Side-chain swaps in a nanobody against a Mammaliicoccus DUF4440 protein

An exposed beta strand poses two chemical problems: its backbone needs hydrogen-bond partners, and its mix of oily and polar side chains needs a matching cover. Here a nanobody meets such a site on a DUF4440 domain-containing protein from Mammaliicoccus. Every structure and outcome below is a model's prediction, not an experimental result.

Target sequence: MPTIKKEKTMIAREFINFGLEKNIKNLITHAISGEYRENAIIHFNSDGIPIVSENVRTYHMYKVEIEEPITERTNLDTLIEVRESGTVHIHYDTSIREEERDSTVEFHTLIEGKLVLIWDREEGLVE

Starting nanobody: EVQLLESGGGEVQPGGSLRLSCAASGFTLSSYHMSWYRQAPGKQREWVSIISRGGFTLYAESVKGRFTISRDNAKNTLYLQMSSLRAEDTAVYYCARSPRYAVNIEDEGDYDYWGQGTLVTVKP

Structure prediction before any mutation:
Amino acid sequence: MPTIKKEKTMIAREFINFGLEKNIKNLITHAISGEYRENAIIHFNSDGIPIVSENVRTYHMYKVEIEEPITERTNLDTLIEVRESGTVHIHYDTSIREEERDSTVEFHTLIEGKLVLIWDREEGLVE
Amino acid sequence: EVQLLESGGGEVQPGGSLRLSCAASGFTLSSYHMSWYRQAPGKQREWVSIISRGGFTLYAESVKGRFTISRDNAKNTLYLQMSSLRAEDTAVYYCARSPRYAVNIEDEGDYDYWGQGTLVTVKP
Repeated sequence: MPTIKKEKTMIAREFINFGLEKNIKNLITHAISGEYRENAIIHFNSDGIPIVSENVRTYHMYKVEIEEPITERTNLDTLIEVRESGTVHIHYDTSIREEERDSTVEFHTLIEGKLVLIWDREEGLVE
Repeated sequence: EVQLLESGGGEVQPGGSLRLSCAASGFTLSSYHMSWYRQAPGKQREWVSIISRGGFTLYAESVKGRFTISRDNAKNTLYLQMSSLRAEDTAVYYCARSPRYAVNIEDEGDYDYWGQGTLVTVKP
């Protein structure tokens, strides 16, 4: 199943839980907003143990990059459609759901500069 | 043109002290996370210490209590004060800059620019 990277924000508690669930190690981050944000450090050491600096407050928010599966509703920066005729149509800032038509055979998108098949008419979303 | 220039390396007896400097140009030092790394002969480069752009510091266990990372924002210079030096501290020391919001210390790819290094030799 192809994925895209999405940025999400979380309060400190949620971010710590996220890091524990993902077994994050050796990562240093800081709050994105609020008082003392640059010094509101949460880091995960080499054993995956979260260490919280004294400036962290319960309202501090942290951002994390999450890989999520592409769905037919996922908004994609670039969506490349191949039709029955063999013609290629390039769409921007859209989703499979918005662009799919009866003549559509395949959809591709760009992931890290590479063209990746994400949907075909026979199977739907690729695995 | 981003440049990082390390200096202050040299030979020292066990138990001695040295201060390394990393002069930064082409960018504001305090806007980035800055690290020291070192590479001993025949070994992989290893992380030594980091100072976050907010001033938070962290150290590898092998140097904790002996090394102090700091910066002088007015001089745009990063420092590593080393004390109680041991033979195993012999290495080329590098400073490195990370533009990342979150830095994975074990991922050298999180650093976009590296200095050329300065040699520290602790005599037997």

Numbering runs sequentially along each chain, not by an antibody scheme. In the binder's CDR3 loop, Val103 and Ile105 pair backbone to backbone with target Ile28 and Asn26, while CDR2 covers target Ile28, His30, Glu38, Ile41 and His43. Each variant is built on, and compared with, the incumbent, the best design so far.

Can the Ala102Tyr variant out-bind the starting design?

Prediction: No, it falls far short. Ala102 in CDR3 nestles against target Leu27 and Thr29, and with tyrosine the binder cannot be placed reliably. The ring probably needs more room than this spot offers.

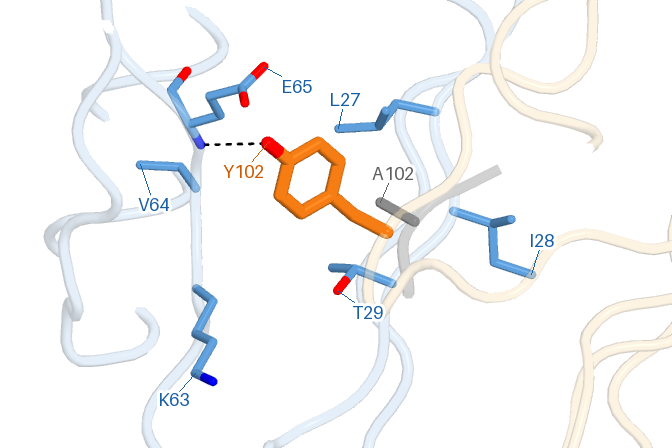
Ala102Tyr beside target Leu27 and Thr29, with the old side chain gray, the new one orange and target residues blue. Dashes in these pictures mark polar contacts in a single prediction; the text goes by what most predictions agree on, which may be fewer bonds.

Does Ile50Met damage the interface?

Prediction: No, binding likely holds. Either side chain at this CDR2 position rests on target Ile28, suggesting an even hydrophobic trade, although binder Asn104 loses its contact with target Asn26. A tie leaves the incumbent in place.

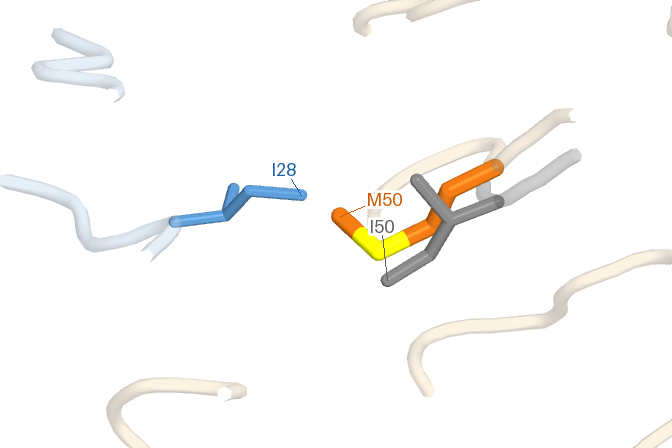
Ile50Met next to target Ile28.

Does Gly54Ser improve the fit to the target?

Prediction: No, binding worsens. Gly54 in CDR2 only grazes target Glu38 and Asn39, and the serine variant has no dependable modelled pose. The turn may need glycine's small size or backbone freedom.

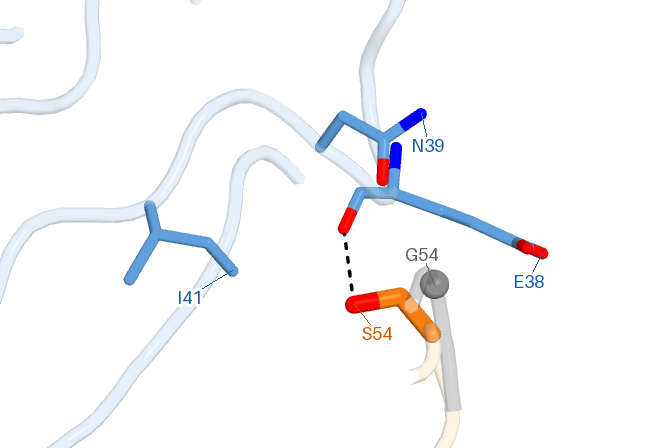
Gly54Ser near target Glu38, Asn39 and Ile41.

Does the Arg53Leu variant hold the target as well as before?

Prediction: Yes, and even better, so it becomes the incumbent. Arg53 in CDR2 forms a hydrogen bond to target His30 and a salt bridge with target Glu38, whereas leucine simply lies against both. Those polar bonds may not repay the cost of immobilizing arginine and stripping away its water.

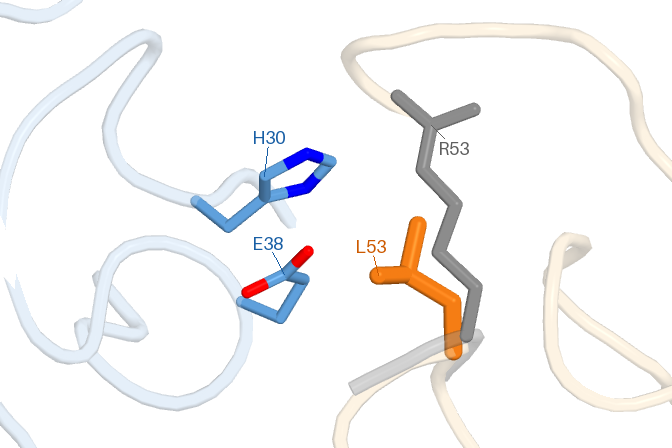
Arg53Leu with target His30 and Glu38.

Can Asn104Asp beat the incumbent?

Prediction: No, it falls short. Asn104 in CDR3 leans on target Asn26, while aspartate only brushes target Lys25, Asn26 and Leu27. The shapes are similar, so the likely cost is a new charge that finds no firm partner.

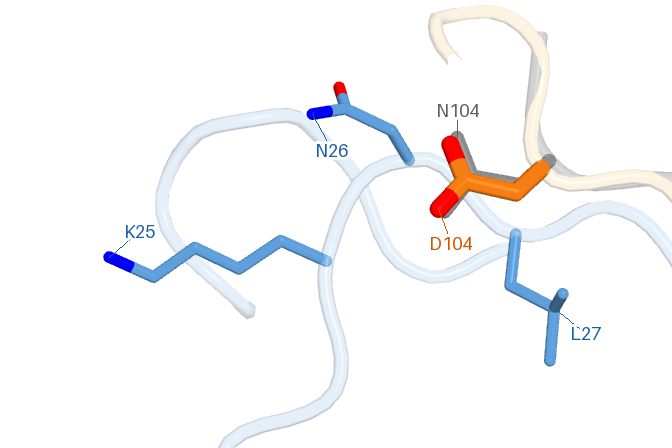
Asn104Asp beside target Lys25, Asn26 and Leu27.

Do Phe56Tyr, Ser98Ala and Ile105Met together harm the interface?

Prediction: No, binding likely holds. In CDR2, Tyr56 keeps phenylalanine's contact with target Ile41 and adds target Ile28, His43 and Ser53. In CDR3, position 98 has no lasting contact either way, and Met105 repeats isoleucine's contacts. Binder Tyr101 loses a hydrogen bond to the target His30 backbone, and binder Ala102 leaves target Leu27. Gains and losses may cancel, and none of the swaps is kept.

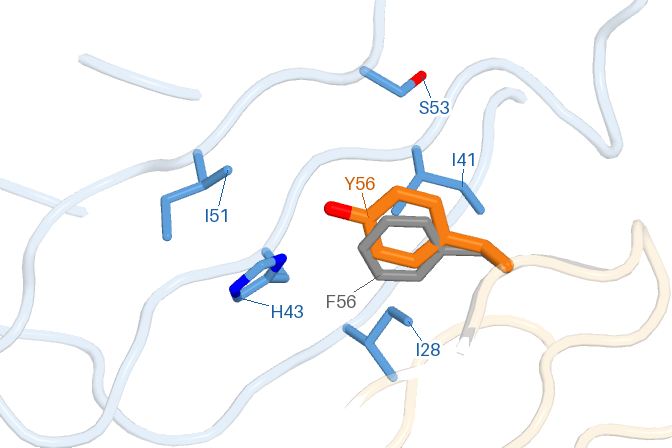
Phe56Tyr among target Ile28, Ile41, His43 and Ser53.

Does Val103Met improve complementarity?

Prediction: No, binding worsens. Methionine keeps the backbone bond to target Ile28 and adds packing there, but binder Ala102 and Ile105 lose packing against target Leu27 and Asn26, respectively. Valine, a branched residue that favors strands, may hold CDR3 in better shape.

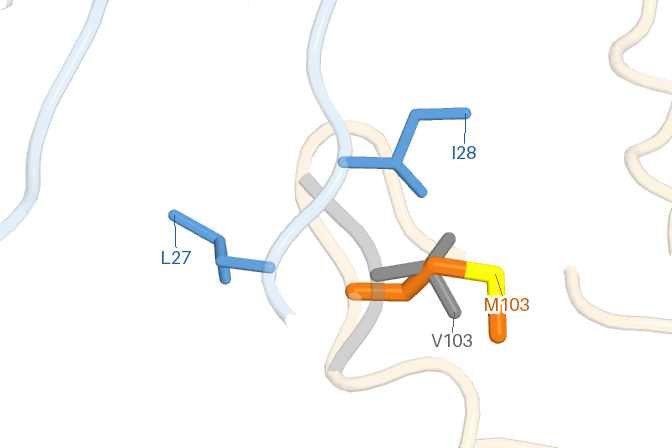
Val103Met beside target Leu27 and Ile28.

Does the Ile105Glu variant keep its grip on the target?

Prediction: No, it holds on far less well. Isoleucine covers target Asn26 and Ile28, while glutamate leaves no trustworthy bound arrangement. Pressing a charge against this partly oily surface is probably costly.

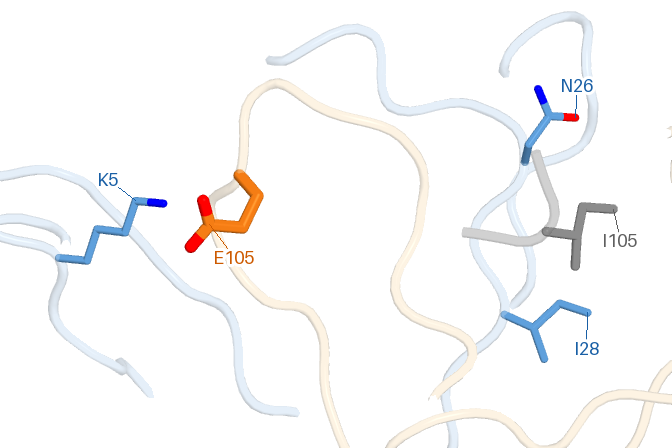
Ile105Glu, laid onto the earlier design's pose, near target Lys5, Asn26 and Ile28.

Can the Ile105Tyr variant out-bind the incumbent?

Prediction: Yes, it can, and it takes over. Tyrosine retains the backbone bond to target Asn26 and the packing against target Asn26 and Ile28. It also reaches target Leu27 and His43, hydrogen-bonding to the latter. This wider coverage plausibly explains the gain.

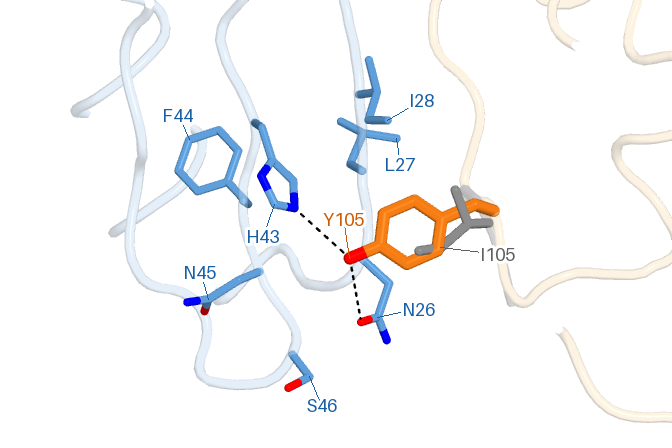
Ile105Tyr with target Asn26, Leu27, Ile28 and His43.

Do His33Phe, Phe56Tyr and Tyr105Met together damage the interface?

Prediction: No, they likely benefit binding, and all three are carried forward. In CDR1, His33 hardly reaches target His30, whereas Phe33 spans target Ile28, Thr29 and His30. Position 56 stays on target Ile28 and Ile41. Met105 gives up target His43 but still covers target Asn26 through Ile28. Binder Tyr101 trades its hydrogen bonds to target Thr29 and His30 for backbone pairing with His30, and binder Asn104 slips off target Asn26. The new phenyl packing may drive the gain, but no swap is tested alone here.

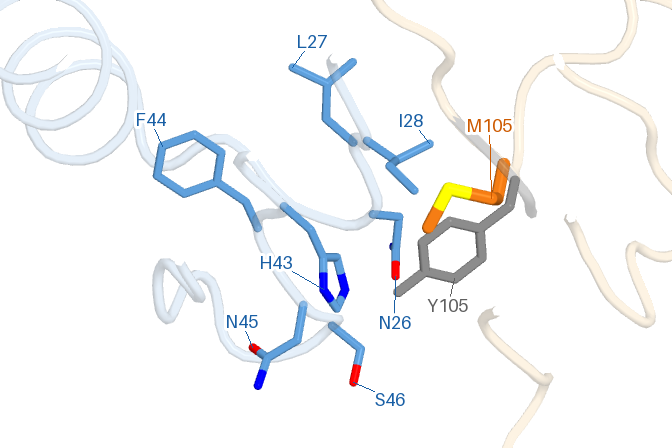
Tyr105Met with target Asn26, Leu27, Ile28 and His43.

Do Tyr101Phe, Ala102Ser and Met105Glu together improve the fit?

Prediction: No, binding worsens sharply. Within CDR3, Phe101 preserves tyrosine's packing, but Ser102 loses target Leu27, Glu105 loses target Leu27 and Ile28, and Glu106 leaves target Asn26. Glutamate at 105 is the leading suspect, given its earlier result alone, though the other swaps may contribute.

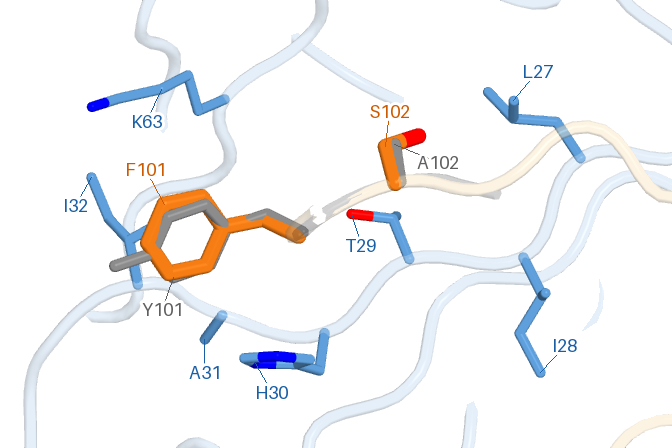
Tyr101Phe and Ala102Ser along target Leu27 through Ile32, with target Lys63.

Does the Glu106Gly variant hold on as well as the incumbent?

Prediction: Yes, just as well. Glu106 in CDR3 touches target Asn26, and glycine makes no lasting contact, so that touch seems to be worth little. The incumbent stays.

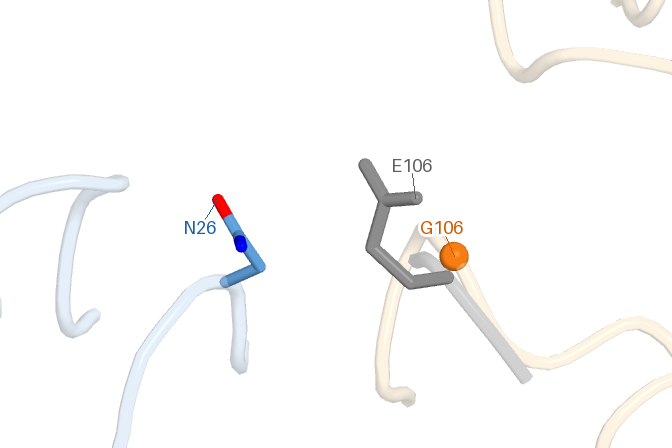
Glu106Gly near target Asn26.

Can Val103Met, made on the current incumbent, out-bind it?

Prediction: No, it falls short again. The backbone bond survives and methionine adds packing on target Ile28, but binder Leu58 loses that same residue and binder Ala102 loses target Leu27. In both settings, the longer side chain appears to unsettle its neighbors.

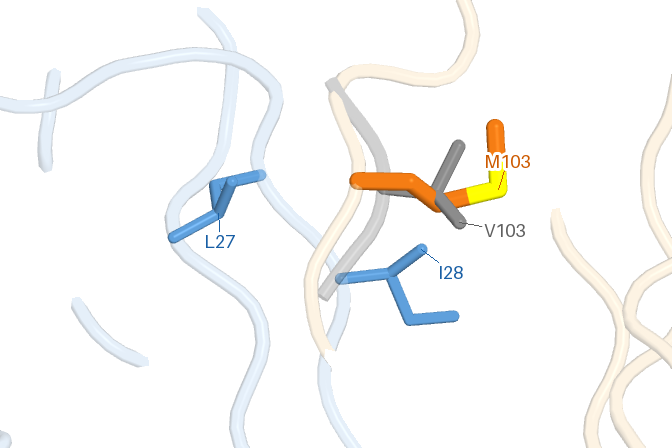
Val103Met against target Leu27 and Ile28.

Does Tyr101Trp damage the interface?

Prediction: No, binding likely holds. Tryptophan keeps tyrosine's packing on target Ile32 and Lys63, loses target His30, and bonds through its backbone to target Thr29. Binder Tyr56 also gains target Ser53. The exchange looks even, and Tyr101 remains.

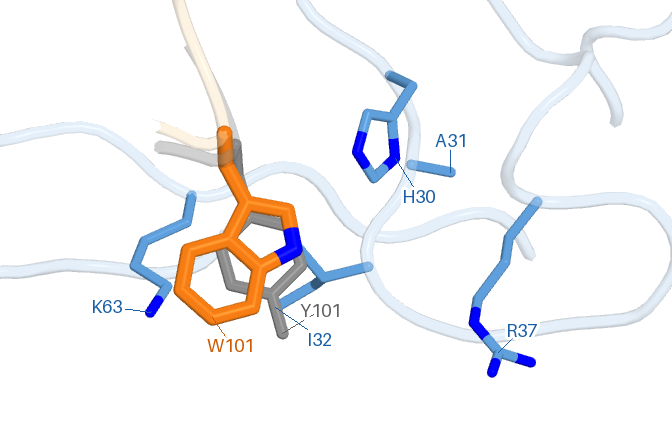
Tyr101Trp near target His30, Ile32 and Lys63.

Do Phe33Tyr, Ser52Thr and Leu53Arg together improve complementarity?

Prediction: No, binding is about unchanged, and the incumbent stands. Tyr33 adds hydrogen bonds to target His30 but loses target Thr29. In CDR2, Thr52 settles on target Ile28 and Ile41 where serine only skims the surface, and Arg53 restores the salt bridge with target Glu38. Arginine's earlier disadvantage may offset gains from the others, but their effects cannot be separated.

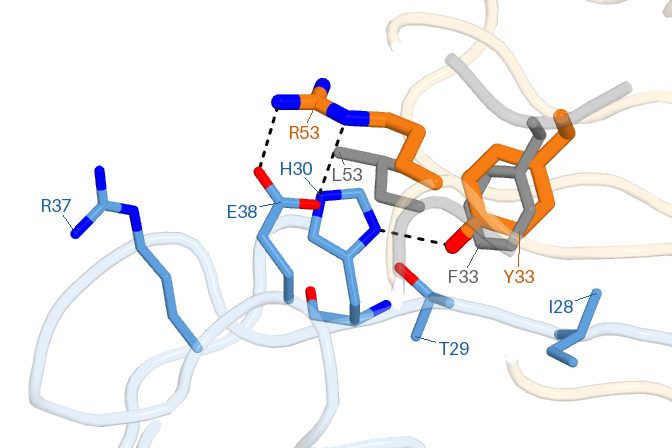
Phe33Tyr and Leu53Arg around target Ile28, Thr29, His30 and Glu38.

Does the Tyr56Asn variant grip the target as well as before?

Prediction: Yes, just as well. Asparagine keeps contact with target Ile41 and gives up target Ile28, which several other binder residues cover. The ring seems dispensable, though Tyr56 stays on the tie.

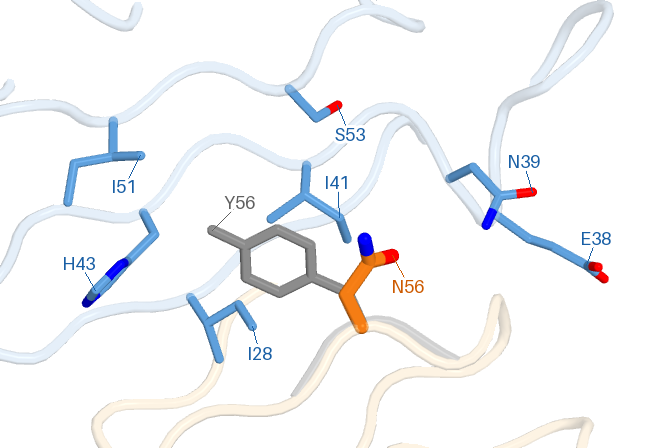
Tyr56Asn near target Ile28, Ile41 and His43.

Can Tyr101Gln beat the incumbent?

Prediction: No, it ties and is not kept. Glutamine loses target Lys63 and the backbone pairing with target His30, yet still lies against target His30 and Ile32. Its hydrogen bonds to target Thr29 and the His30 backbone may make up the difference.

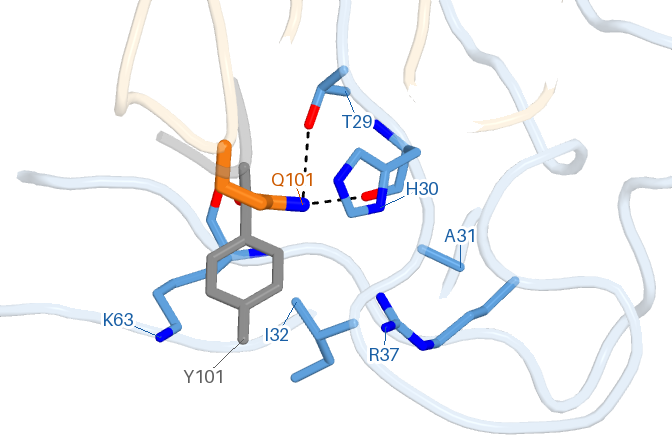
Tyr101Gln among target Thr29, His30, Ile32 and Lys63.

Does Leu53Asn harm the interface?

Prediction: No, binding likely holds, and Leu53 remains. Asparagine sits against target His30 and Glu38 as leucine does, while the backbones of binder Gly54 and Tyr101 gain hydrogen bonds to target Asn39 and Thr29, respectively. Moderate size and neutrality may matter more here than oiliness.

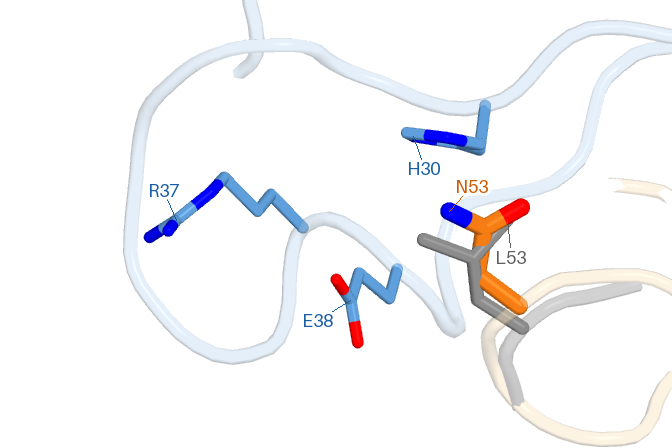
Leu53Asn beside target His30, Arg37 and Glu38.

The best design overall carries His33Phe, Arg53Leu, Phe56Tyr and Ile105Met. It is predicted to bind far better than the start, with moderate confidence in its modelled interface, which also includes a salt bridge from binder Arg100 to target Glu65.

Final sequence: EVQLLESGGGEVQPGGSLRLSCAASGFTLSSYFMSWYRQAPGKQREWVSIISLGGYTLYAESVKGRFTISRDNAKNTLYLQMSSLRAEDTAVYYCARSPRYAVNMEDEGDYDYWGQGTLVTVKP

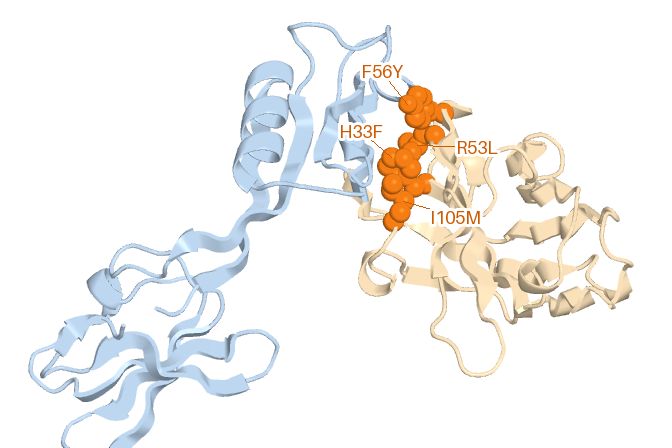
The final complex, with the target pale blue, the binder pale orange and side chains that differ from the start as orange spheres.

For this target, the predictions favor a binder that pairs the backbone of positions 103 and 105 with target Ile28 and Asn26, then surrounds Ile28 with largely hydrophobic side chains from positions 33, 50, 56, 58 and 105. On the binder, they favor tyrosine at 105, or methionine there together with Phe33 and Tyr56, and a medium-sized neutral residue such as leucine or asparagine at 53. Positions 50, 56, 101 and 106 tolerate the single swaps tried, and extra contacts do not guarantee a gain.

The predictions also favor keeping binder Gly54, Ala102, Val103 and Asn104. The changes they count against are added bulk at 54 or 102, a long flexible side chain at 103, and negative charge at 104 or, more severely, at 105.